# Lecture Notes: Reshaping an Antibody Interface, One Trial at a Time

The target is a GFA family protein from Lelliottia, and the sequence shown may be one domain of it: MDLKLSGGCLCGFIRFTAINPVSTHSCSCDICQKHSGCQTAVWLEFHSADVEWTGEGGTPSLYRSSKTSSRAFCVRCGSSLGAIDDAPVTALLSGVFDHNEAVIFSPHAHSFEDMKPDWWRKIMPDTAG

The starting design is an antibody Fv, numbered sequentially along each chain: VH: EVQLVQSGAEVKKPGESLNISCKASGYIFTRFSIAWVRQLPGKGLEWMGIINIFKSETRYSPSFQGQVTISADKSISTAYLQWRSLKASDSAVYYCARGYSFLPLFDLWGRGTLVTVSS VL: QSVLTQPPSVSGAPGQRVTISCAGSSSNIGARYEVYWYQQLPGTAPKLLIYGNNQRPSGVPDRFSGSKSGTSASLAITGLQAEDEADYYCQSNDSSNLYGGVFGTGTKVTVL

The predicted pose of the binder on its target:
């Protein structure tokens, strides 16, 4: 069976459905911080063919952030949505999903943990320390 | 037809190595994970470990860490469970199951491989 | 080591309702993790019966239902039939293991 998820930007102009996420991770690198405006971002990754853009705005606006990756956002409201990699992976921010409380949204890996602020751990207690 | 086909029953002696296989068909192998589950005679189900095929990432239960190796060959849609040195206590049925990333959601199961280890 | 505790057996006559409890803790069911249920008929592989606490995969009859409250979960079988005689396992994530989860101890359902 397919695990189907949905979400979109703040204003509803960009919407998506996505099936069968292949991983969930968090990242605190400088690029993820600048993209999301948060000191830690949580990403759900999908094969790009498993993501369908369903809103009136079609596909999101893109900023080419590297040779292989683009940052996706809504041109109308500015919401950061995801990162689209040429290889072909689409990572979507956990906060743009309509229902994001399920265990699939819990990160199983974290990148650039050393850039994560100390206060983050106090607010979000670490289950492993 | 969507299925997982496991290799046949094995009769082995303590200390011997073993590699059992789980071949997927009818779905995109690289979109899912493969978990291995042990069932000792007359006992319940025990999760052993999982390989996320897309990420090529393997996780083990603490009870099985260092006891077995889980791997996959994407080119033939096959996952493996391997022992370097079997023990009599390894006699069990071993199931493979299709999983979703890190969820304990196993919606497709192989029929099991009976492994008998006796002196 | 976290364990989900189930009664070893339950029984009922055809047409009756039986329930199977799954007692967890604050580190698994009580931590808002989802509960999954599997049916294992004699001599066969397990089959997914319930996912996401209360969702049925296609092909599972609506006489099977799941629920979750606090640190515990329950599977109910209404209209009990002879083919329901099987072992049943609950499963959830645990804070120490997000992959694969923790299986319950198993419950044998006997149809009288």
């Amino acid at each position: 069976m397919d695990l189907k998820l949905s979400g979109g930007c703040l204003c509803g102009f960009i919407r998506f459905t996505a099936i069968n996420p292949v991983s969930t991770h968090s990242c605190s690198c400088d690029i993820c911080q600048k993209h999301s405006g948060c000191q830690t971002a949580v990403w759900l990754e999908f094969h790009s063919a498993d993501v369908e853009w369903t809103g009136e705005g079609g596909t999101p606006s893109l900023y080419r952030s590297s040779k292989t990756s683009s940052r996706a956002f809504c041109v109308r409201c500015g919401s950061s949505l995801g990162a689209i990699d040429d290889a072909p992976v689409t990572a979507l921010l956990s906060g743009v999903f309509d229902h994001n409380e399920a265990v699939i949204f819990s990160p199983h890996a974290h990148s650039f943990e050393d850039m994560k602020p100390d206060w983050w751990r106090k607010i979000m207690p670490d289950t492993a320390g | 037809e969507v299925q997982l086909v496991q290799s046949g029953a094995e009769v082995k002696k303590p200390g011997e190595s073993l590699n059992i296989s789980c071949k997927a068909s009818g779905y995109i192998f690289t979109r899912f994970s493969i978990a291995w589950v042990r069932q000792l005679p007359g006992k319940g189900l025990e999760w052993m470990g999982i390989i996320n095929i897309f990420k090529s990432e393997t996780r083990y239960s603490p009870s099985f860490q260092g006891q077995v190796t889980i791997s996959a060959d994407k080119s033939i849609s096959t996952a493996y469970l391997q022992w370097r040195s079997l023990k009599a206590s390894d006699s069990a049925v071993y199931y493979c199951a299709r999983g979703y990333s890190f969820l304990p959601l196993f919606d497709l199961w192989g029929r099991g491989t009976l492994v008998t280890v006796s002196s | 080591q976290s364990v989900l505790t189930q009664p070893p057996s339950v029984s009922g006559a055809p047409g009756q309702r039986v329930t199977i409890s799954c007692a967890g803790s604050s580190s698994n069911i009580g931590a808002r993790y989802e509960v999954y249920w599997y049916q294992q008929l004699p001599g066969t592989a397990p089959k997914l019966l319930i996912y996401g606490n209360n969702q049925r995969p296609s092909g599972v009859p609506d006489r099977f239902s799941g629920s979750k409250s606090g640190t515990s979960a329950s599977l109910a079988i209404t209209g009990l039939q002879a083919e329901d005689e099987a072992d049943y396992y609950c499963q959830s994530n645990d804070s120490s293991n997000l992959y694969g989860g923790v299986f319950g101890t198993g419950t044998k359902v006997t149809v009288l």

Every structure and binding outcome in these notes is computed, not measured; plausible as they are, they remain predictions.

## Trial 1: heavy-chain Leu103→Tyr + light-chain Tyr51→Met

In silico, the affinity of the heavy-chain Leu103→Tyr + light-chain Tyr51→Met variant declines sharply relative to the working design, which stays as it is. Heavy-chain Leu103, in CDR-H3, rests against target Val103 and Ile104. Light-chain Tyr51, a framework residue, covers target Met1. The model does not place the variant reliably, so there are no new contacts to read. One inference is that a polar hydroxyl suits the greasy Val103/Ile104 patch less well than leucine does, but the two mutations come together and neither can be blamed alone.

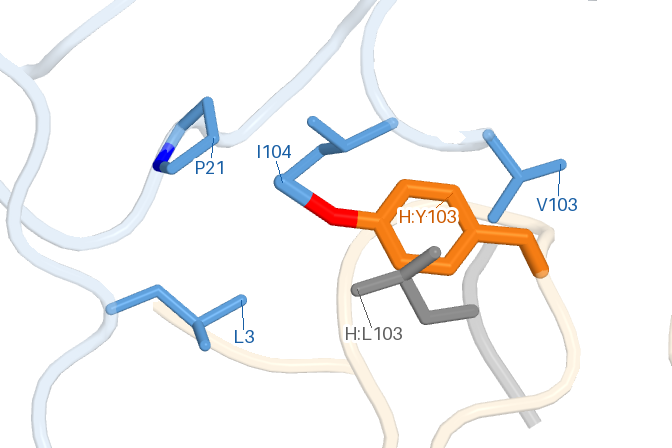
Heavy-chain Leu103→Tyr, with the old side chain in gray, the new one in orange and target residues Leu3, Pro21, Val103 and Ile104 in blue. In every panel, a dashed line is a polar contact in that particular model; some don't hold up in repeat predictions, and the text doesn't count them.

## Trial 2: heavy-chain Phe54→His + Phe102→Arg + Asp107→Phe

Note on heavy-chain Phe54→His + Phe102→Arg + Asp107→Phe: the set is predicted to weaken affinity for the target severely, so the working design is unchanged. In CDR-H2, Phe54 packs against target Val22, His47 and Val89. In CDR-H3, Phe102 lies on target His108, and Asp107 hydrogen-bonds to the backbone of target Met1. The variant's pose is too uncertain to show what replaces these contacts. Phe107 cannot make the side-chain hydrogen bond that Asp107 makes, which may contribute, though the three mutations cannot be separated.

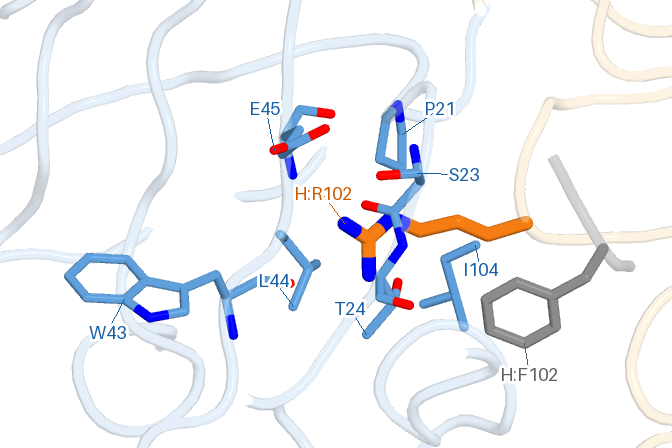
Heavy-chain Phe102→Arg, laid onto the earlier design's pose, near target residues Pro21, Ser23, Glu45 and Ile104.

## Trial 3: heavy-chain Arg31→Phe + Phe102→Tyr

With heavy-chain Arg31→Phe + Phe102→Tyr, the association of this binder with the target is expected to deteriorate badly, and the working design stands. Arg31, in CDR-H1, hydrogen-bonds to target His47, packs on His47 and Asp50, and forms a salt bridge with Asp50. Phe102 touches target His108. No trustworthy pose emerges for the pair. Phenylalanine has no charge to offer Asp50, a likely part of the problem, although Phe102→Tyr changes at the same time.

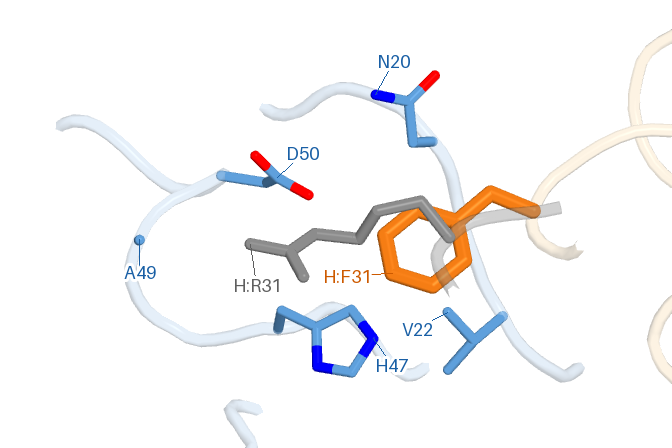
Heavy-chain Arg31→Phe, with target residues Asn20, Val22, His47, Ala49 and Asp50.

## Trial 4: light-chain Leu98→Ile

Logged: light-chain Leu98→Ile. Predicted affinity for the target: maintained, at about the same level. With no gain to carry forward, the working design keeps Leu98. This CDR-L3 residue only grazes target Pro107; Ile98 makes an equally slight contact with target His108. Elsewhere, heavy-chain Ser101 loses both its hydrogen bond to the backbone of target Val22 and its packing there. Swapping one aliphatic side chain for another of the same size at the rim is a mild change, which may be why little shifts overall.

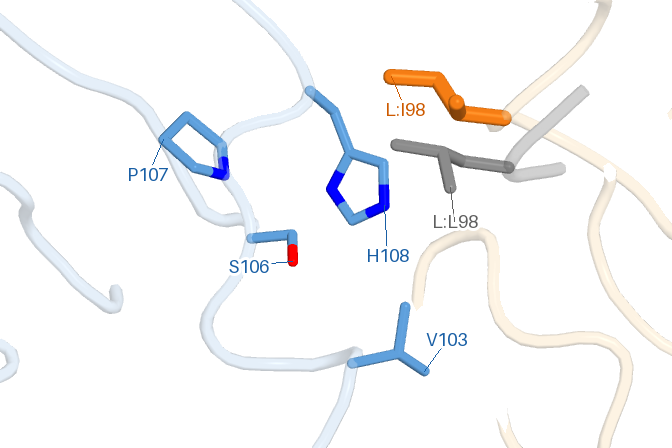
Light-chain Leu98→Ile, beside target residues Val103, Ser106, Pro107 and His108.

## Trial 5: heavy-chain Phe32→Arg + Lys55→Tyr

In silico, the affinity of the heavy-chain Phe32→Arg + Lys55→Tyr variant improves over the working design, and both mutations are carried forward. In CDR-H1, Phe32 packs on target Asn20; Arg32 keeps that contact and adds a hydrogen bond to the backbone of target Met1. In CDR-H2, Lys55 packs on target Ser23 and pairs its charge with target Glu45; Tyr55 still packs on Ser23 but meets Glu45 through a hydrogen bond instead. The added bond to Met1 may help, but the gain belongs to the pair, not to either mutation alone.

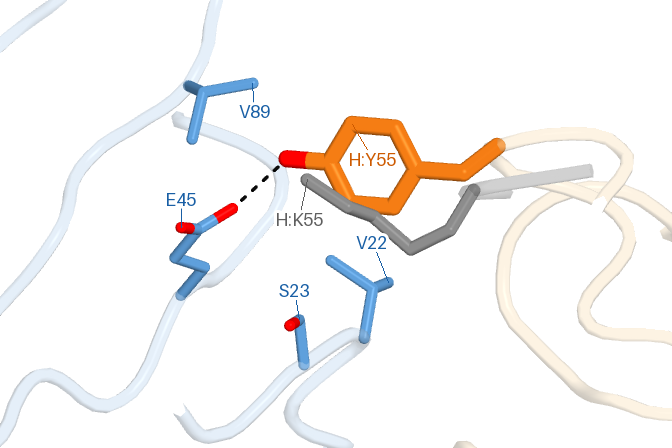
Heavy-chain Lys55→Tyr, with target residues Val22, Ser23, Glu45 and Val89.

## Trial 6: heavy-chain Tyr55→Arg + light-chain Glu34→Asp

Note on heavy-chain Tyr55→Arg + light-chain Glu34→Asp: the pair is predicted to weaken affinity for the target by a wide margin, and the working design keeps Tyr55 and Glu34. On paper, Arg55 looks well placed: it packs on and hydrogen-bonds to target Ser23 and forms a salt bridge with target Glu45. Light-chain Glu34, in CDR-L1, makes only a fleeting contact with target Ala102, and Asp34 makes none that lasts. Heavy-chain Arg32 also loses its packing on target Asn20. These modest losses do not explain so large a drop.

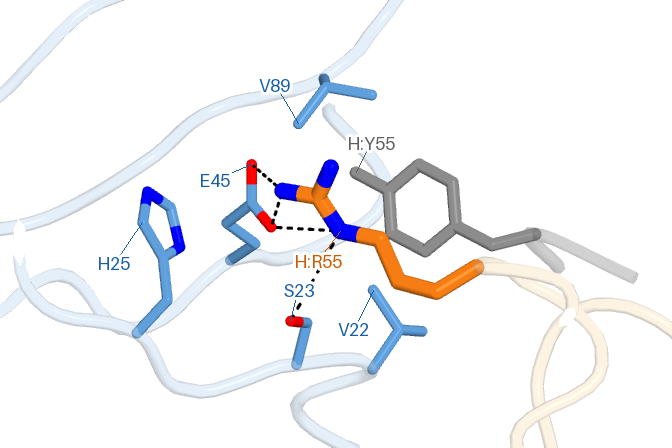
Heavy-chain Tyr55→Arg, with target residues Val22, Ser23, His25, Glu45 and Val89.

## Trial 7: heavy-chain Arg32→Phe + Tyr55→Lys + Phe102→Tyr

With heavy-chain Arg32→Phe + Tyr55→Lys + Phe102→Tyr, the association of this binder with the target seems, by prediction, to deteriorate, and the working design is retained. Two of these mutations restore starting residues. Phe32 still packs on target Asn20 but gives up the hydrogen bond to the backbone of target Met1. Lys55 packs on target Ser23 and regains the salt bridge with target Glu45, while Tyr102 stays against target His108. Losing the Met1 bond is a plausible cost, and the result agrees with Trial 5, but the three changes remain entangled.

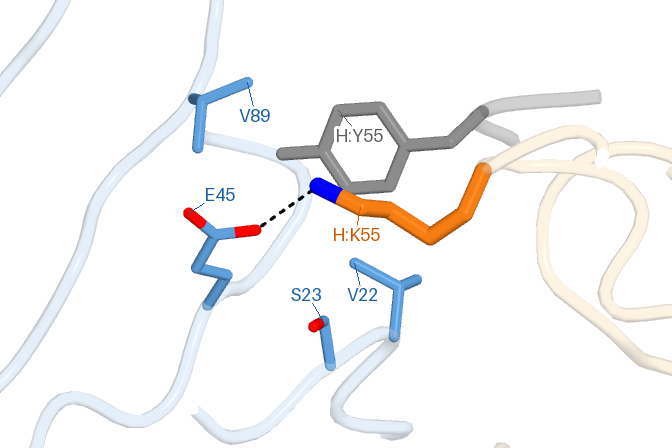
Heavy-chain Tyr55→Lys, with target residues Val22, Ser23, Glu45 and Val89.

## Trial 8: heavy-chain Arg31→Asn + Ser101→Phe + light-chain Tyr51→Leu

Logged: heavy-chain Arg31→Asn + Ser101→Phe + light-chain Tyr51→Leu. Predicted affinity for the target: much worsened. The working design does not change. Arg31 holds target His47 and Asp50, heavy-chain Ser101 packs on target Val22 from CDR-H3, and light-chain Tyr51 covers target Met1. The variant's placement is unreliable, so its own contacts are unknown. Asparagine is polar but uncharged and cannot form a salt bridge with Asp50, which may account for some of the loss; the other two mutations may matter as well.

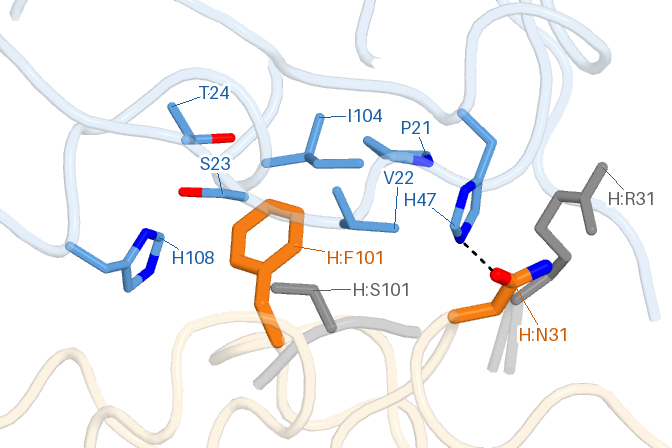
Heavy-chain Arg31→Asn and Ser101→Phe, with target residues Val22, Ser23, His47, Ile104 and His108 among those drawn.

## Trial 9: heavy-chain Arg31→Leu + Tyr55→Arg + Tyr100→Asp

In silico, the affinity of the heavy-chain Arg31→Leu + Tyr55→Arg + Tyr100→Asp variant declines steeply relative to the working design, which is kept. Tyr100, in CDR-H3, hydrogen-bonds to the backbone of target Met1 and packs on target Met1, Leu3 and Asn20. Arg31 and Tyr55 engage target Asp50 and Glu45 respectively. The model settles on no dependable pose for the variant. Aspartate lacks the aromatic surface that Tyr100 lays over Met1 and Leu3, a reasonable suspicion but not a proven cause among three mutations.

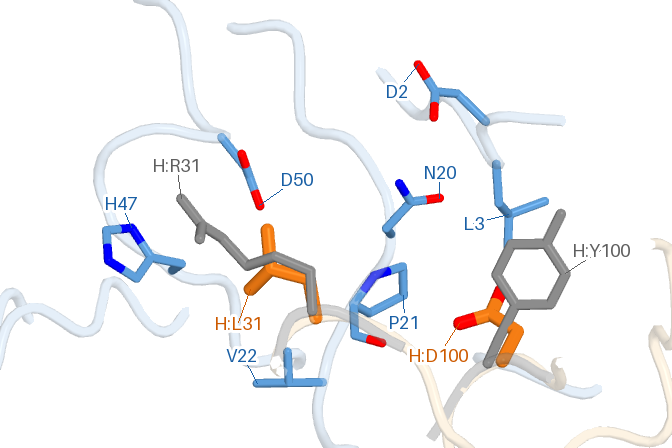
Heavy-chain Arg31→Leu and Tyr100→Asp, laid onto the earlier design's pose, with target residues Leu3, Asn20, His47 and Asp50 among those drawn.

## Trial 10: heavy-chain Leu105→Tyr + Asp107→Leu + light-chain Tyr51→Trp

Note on heavy-chain Leu105→Tyr + Asp107→Leu + light-chain Tyr51→Trp: the set is predicted to weaken affinity for the target greatly, leaving the working design in place. All three positions face target Met1. Heavy-chain Leu105 brushes it, Asp107 packs on it and hydrogen-bonds to its backbone, and light-chain Tyr51 packs on it. The new arrangement cannot be modelled with confidence. Leu107, like Phe107 in Trial 2, has no side-chain group for that hydrogen bond, a possible factor that the companion mutations prevent us from isolating.

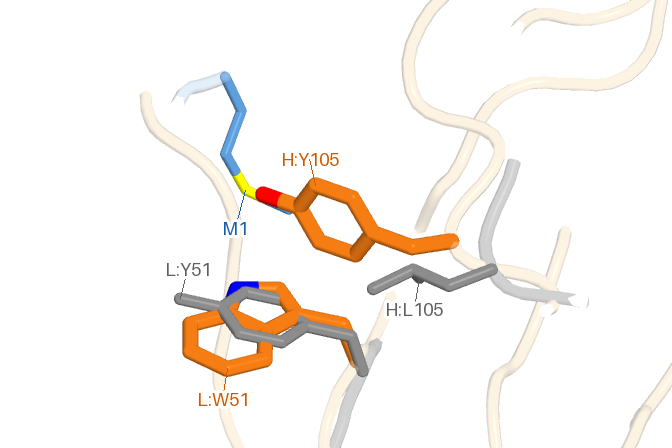
Light-chain Tyr51→Trp and heavy-chain Leu105→Tyr, laid onto the earlier design's pose, beside target Met1.

## Trial 11: heavy-chain Arg31→Lys

With heavy-chain Arg31→Lys, the association of this binder with the target is predicted to deteriorate severely, so Arg31 stays in the working design. This mutation stands alone and keeps the positive charge opposite target Asp50. Even so, the model finds no dependable pose. The inference is that charge alone is not enough here: arginine's larger head group, with more hydrogen-bonding capacity, may be needed to serve target His47 and Asp50 together.

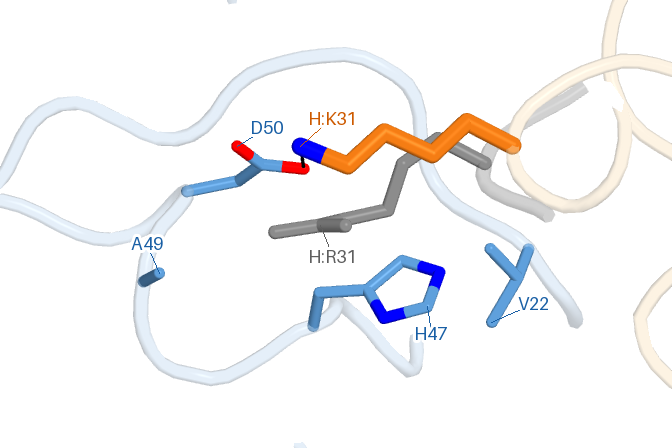
Heavy-chain Arg31→Lys, with target residues Val22, His47, Ala49 and Asp50.

## Trial 12: heavy-chain Arg31→Ile

Logged: heavy-chain Arg31→Ile. Predicted affinity for the target: strongly worsened, with the working design again unchanged. Isoleucine removes both the charge that pairs with target Asp50 and the hydrogen bond to target His47. Where the variant would sit is uncertain, but a purely aliphatic side chain is probably a poor partner for this polar, acidic spot.

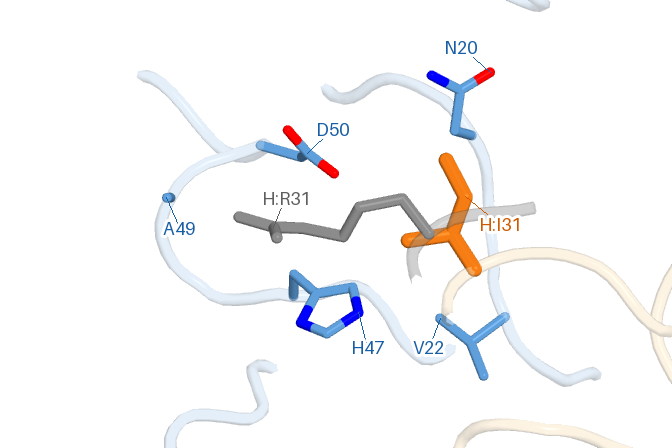
Heavy-chain Arg31→Ile, with target residues Asn20, Val22, His47, Ala49 and Asp50.

## Trial 13: heavy-chain Phe102→Val

In silico, the affinity of the heavy-chain Phe102→Val variant improves over the working design, and Val102 is carried forward. Phe102 lies on target His108; Val102 instead packs on target Pro21, Ser23 and Ile104. Around it, Tyr55 trades its packing on target Ser23 for target Val22, and both Arg32 and Tyr100 lose contact with target Asn20. Since this is a single mutation, the predicted gain is its own. A small aliphatic side chain probably suits the largely nonpolar surface of Pro21 and Ile104.

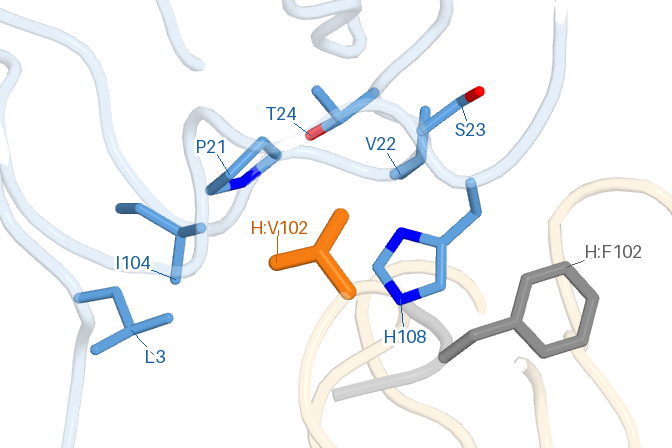
Heavy-chain Phe102→Val, with target residues Pro21, Ser23, Ile104 and His108 among those drawn.

## Trial 14: heavy-chain Arg32→Leu + Phe54→Tyr + light-chain Gly30→Val

Note on heavy-chain Arg32→Leu + Phe54→Tyr + light-chain Gly30→Val: the set is predicted to weaken affinity for the target heavily, and none of it enters the working design. Leu32 packs on target Asn20 but loses the hydrogen bond to the backbone of target Met1. Tyr54 keeps Phe54's contacts with target Val22, His47 and Val89 and even gains a hydrogen bond to the backbone of target Pro88. Light-chain residue 30, in CDR-L1, has no steady target contact before or after. The lost Met1 bond may hurt, but the contacts do not account for the size of the fall.

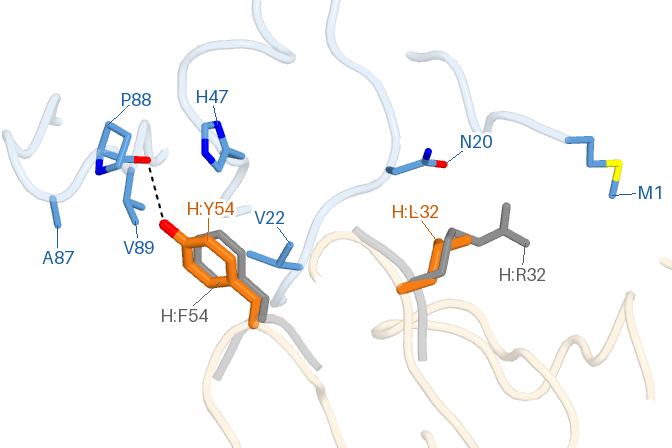
Heavy-chain Phe54→Tyr and Arg32→Leu, with target residues Met1, Asn20, His47, Pro88 and Val89 among those drawn.

## Trial 15: heavy-chain Arg31→Asp

With heavy-chain Arg31→Asp, the association of this binder with the target is again expected to deteriorate drastically, and the working design holds on to Arg31. Here the new contacts can be read. Asp31 retains a hydrogen bond to target His47, but the salt bridge is gone and two negative charges now sit close together, the binder's Asp31 and the target's Asp50. Their repulsion is the likely reason for the loss.

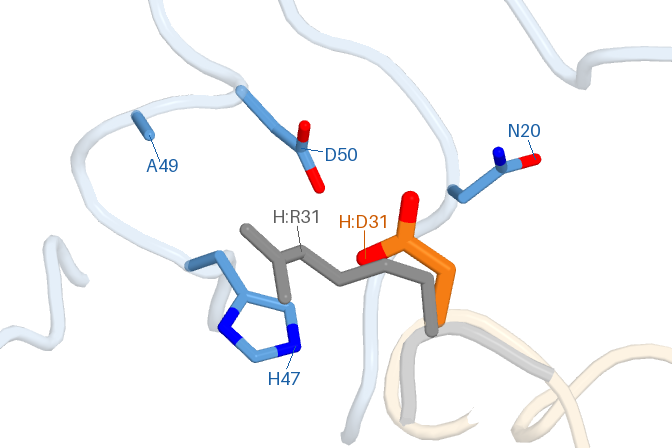
Heavy-chain Arg31→Asp, with target residues Asn20, His47, Ala49 and Asp50.

## Trial 16: light-chain Arg32→Gly + Tyr33→Thr + Asn93→His

Logged: light-chain Arg32→Gly + Tyr33→Thr + Asn93→His. Predicted affinity for the target: improved, and all three mutations join the working design. In CDR-L1, Arg32 has no steady target contact and Gly32 just brushes target Val103, while Tyr33 packs on Val103 and Thr33 does not. In CDR-L3, Asn93 barely reaches target His108, whereas His93 packs on Val103. The backbone of heavy-chain Val102 also gains a hydrogen bond to target His108. His93 may take over the cover of Val103 that Tyr33 gave, but the credit belongs to the set.

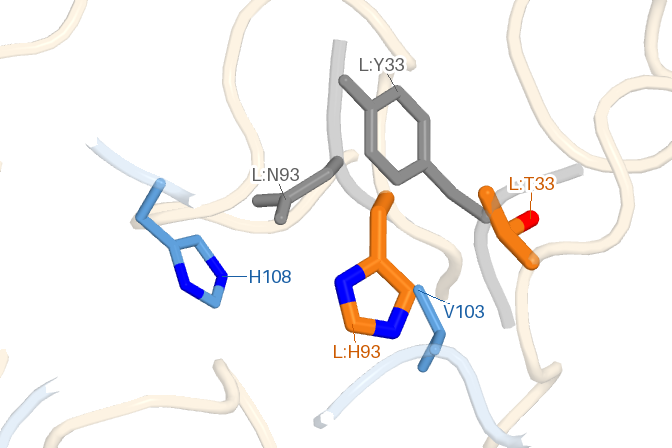
Light-chain Tyr33→Thr and Asn93→His, with target residues Val103 and His108.

## Trial 17: heavy-chain Tyr55→Phe + Leu105→Tyr + light-chain Tyr99→Ile

In silico, the affinity of the heavy-chain Tyr55→Phe + Leu105→Tyr + light-chain Tyr99→Ile variant declines markedly relative to the working design, which is kept. Phe55 still packs on target Val22 but lacks the hydroxyl, and the hydrogen bond to target Glu45 disappears. Tyr105 brushes target Met1 and Leu3, and light-chain Ile99, in CDR-L3, still packs on target His108. Heavy-chain Leu103 gains packing on target Leu3, while the Val102 backbone loses its hydrogen bond to His108. Leaving Glu45 without a polar partner may be costly, though the mutations are not separated.

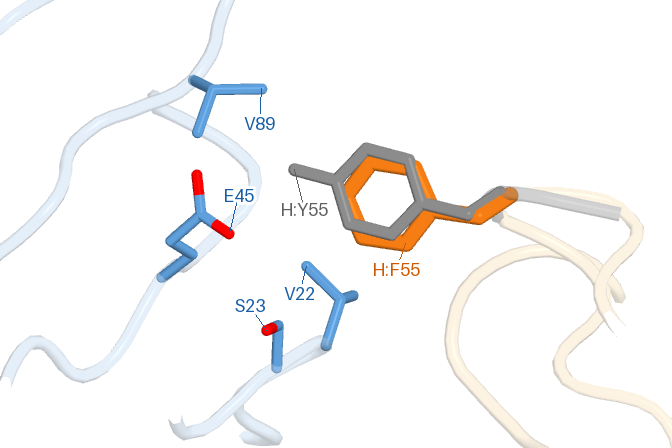
Heavy-chain Tyr55→Phe, with target residues Val22, Ser23, Glu45 and Val89.

## The best design

The overall best is the design reached in Trial 16, predicted to bind far better than the start. It carries heavy-chain Phe32→Arg, Lys55→Tyr and Phe102→Val, with light-chain Arg32→Gly, Tyr33→Thr and Asn93→His: VH: EVQLVQSGAEVKKPGESLNISCKASGYIFTRRSIAWVRQLPGKGLEWMGIINIFYSETRYSPSFQGQVTISADKSISTAYLQWRSLKASDSAVYYCARGYSVLPLFDLWGRGTLVTVSS VL: QSVLTQPPSVSGAPGQRVTISCAGSSSNIGAGTEVYWYQQLPGTAPKLLIYGNNQRPSGVPDRFSGSKSGTSASLAITGLQAEDEADYYCQSHDSSNLYGGVFGTGTKVTVL

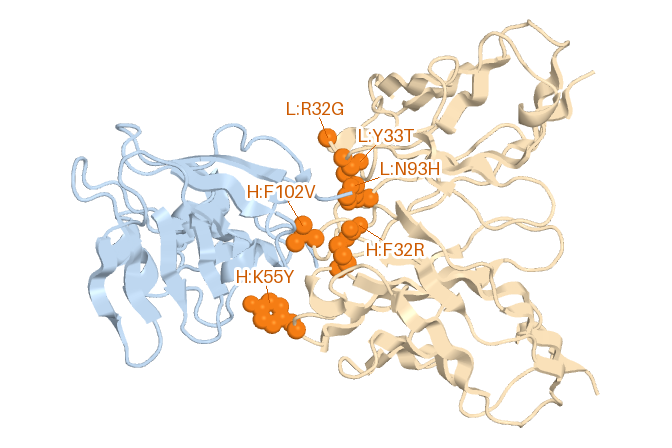
The whole final complex, with the target in pale blue, the binder in pale orange and the side chains that differ from the start as orange spheres.

## What this target wants from a binder

The predictions speak most clearly about heavy-chain position 31. They favor arginine, which serves target His47 and Asp50 together. Lysine, isoleucine and aspartate each fail badly on their own, and phenylalanine, asparagine and leucine appear only in sets that fail badly. Avoid losing the positive charge, and do not assume that lysine can stand in.

At heavy-chain position 102, the predictions favor a small aliphatic side chain against target Pro21 and Ile104. Valine improves on phenylalanine in a single-mutation trial. Tyrosine and arginine appear only in losing sets, so the case against them is weaker.

Near target Glu45, heavy-chain Tyr55 is the favored residue, combining packing with a hydrogen bond. Lysine, arginine and phenylalanine all lose ground there, but always in company. The arginine result also warns that a salt bridge in the model does not guarantee a better prediction.

Target Met1 is held by several residues: heavy-chain Arg32, Tyr100 and Asp107, and light-chain Tyr51. The predictions favor keeping side chains that hydrogen-bond to its backbone, along with aromatic cover. Replacing Arg32 with phenylalanine or leucine, or Asp107 with a hydrophobic residue, coincides with losses, though never in isolation.

Heavy-chain Phe54 supplies aromatic packing on target Val22, His47 and Val89, and both sets that change it do much worse. On the light chain, His93 on target Val103 and Tyr99 on target His108 belong to the best design, but their separate worth is untested. The edge near light-chain Leu98 looks more tolerant, since isoleucine there is predicted to do about as well.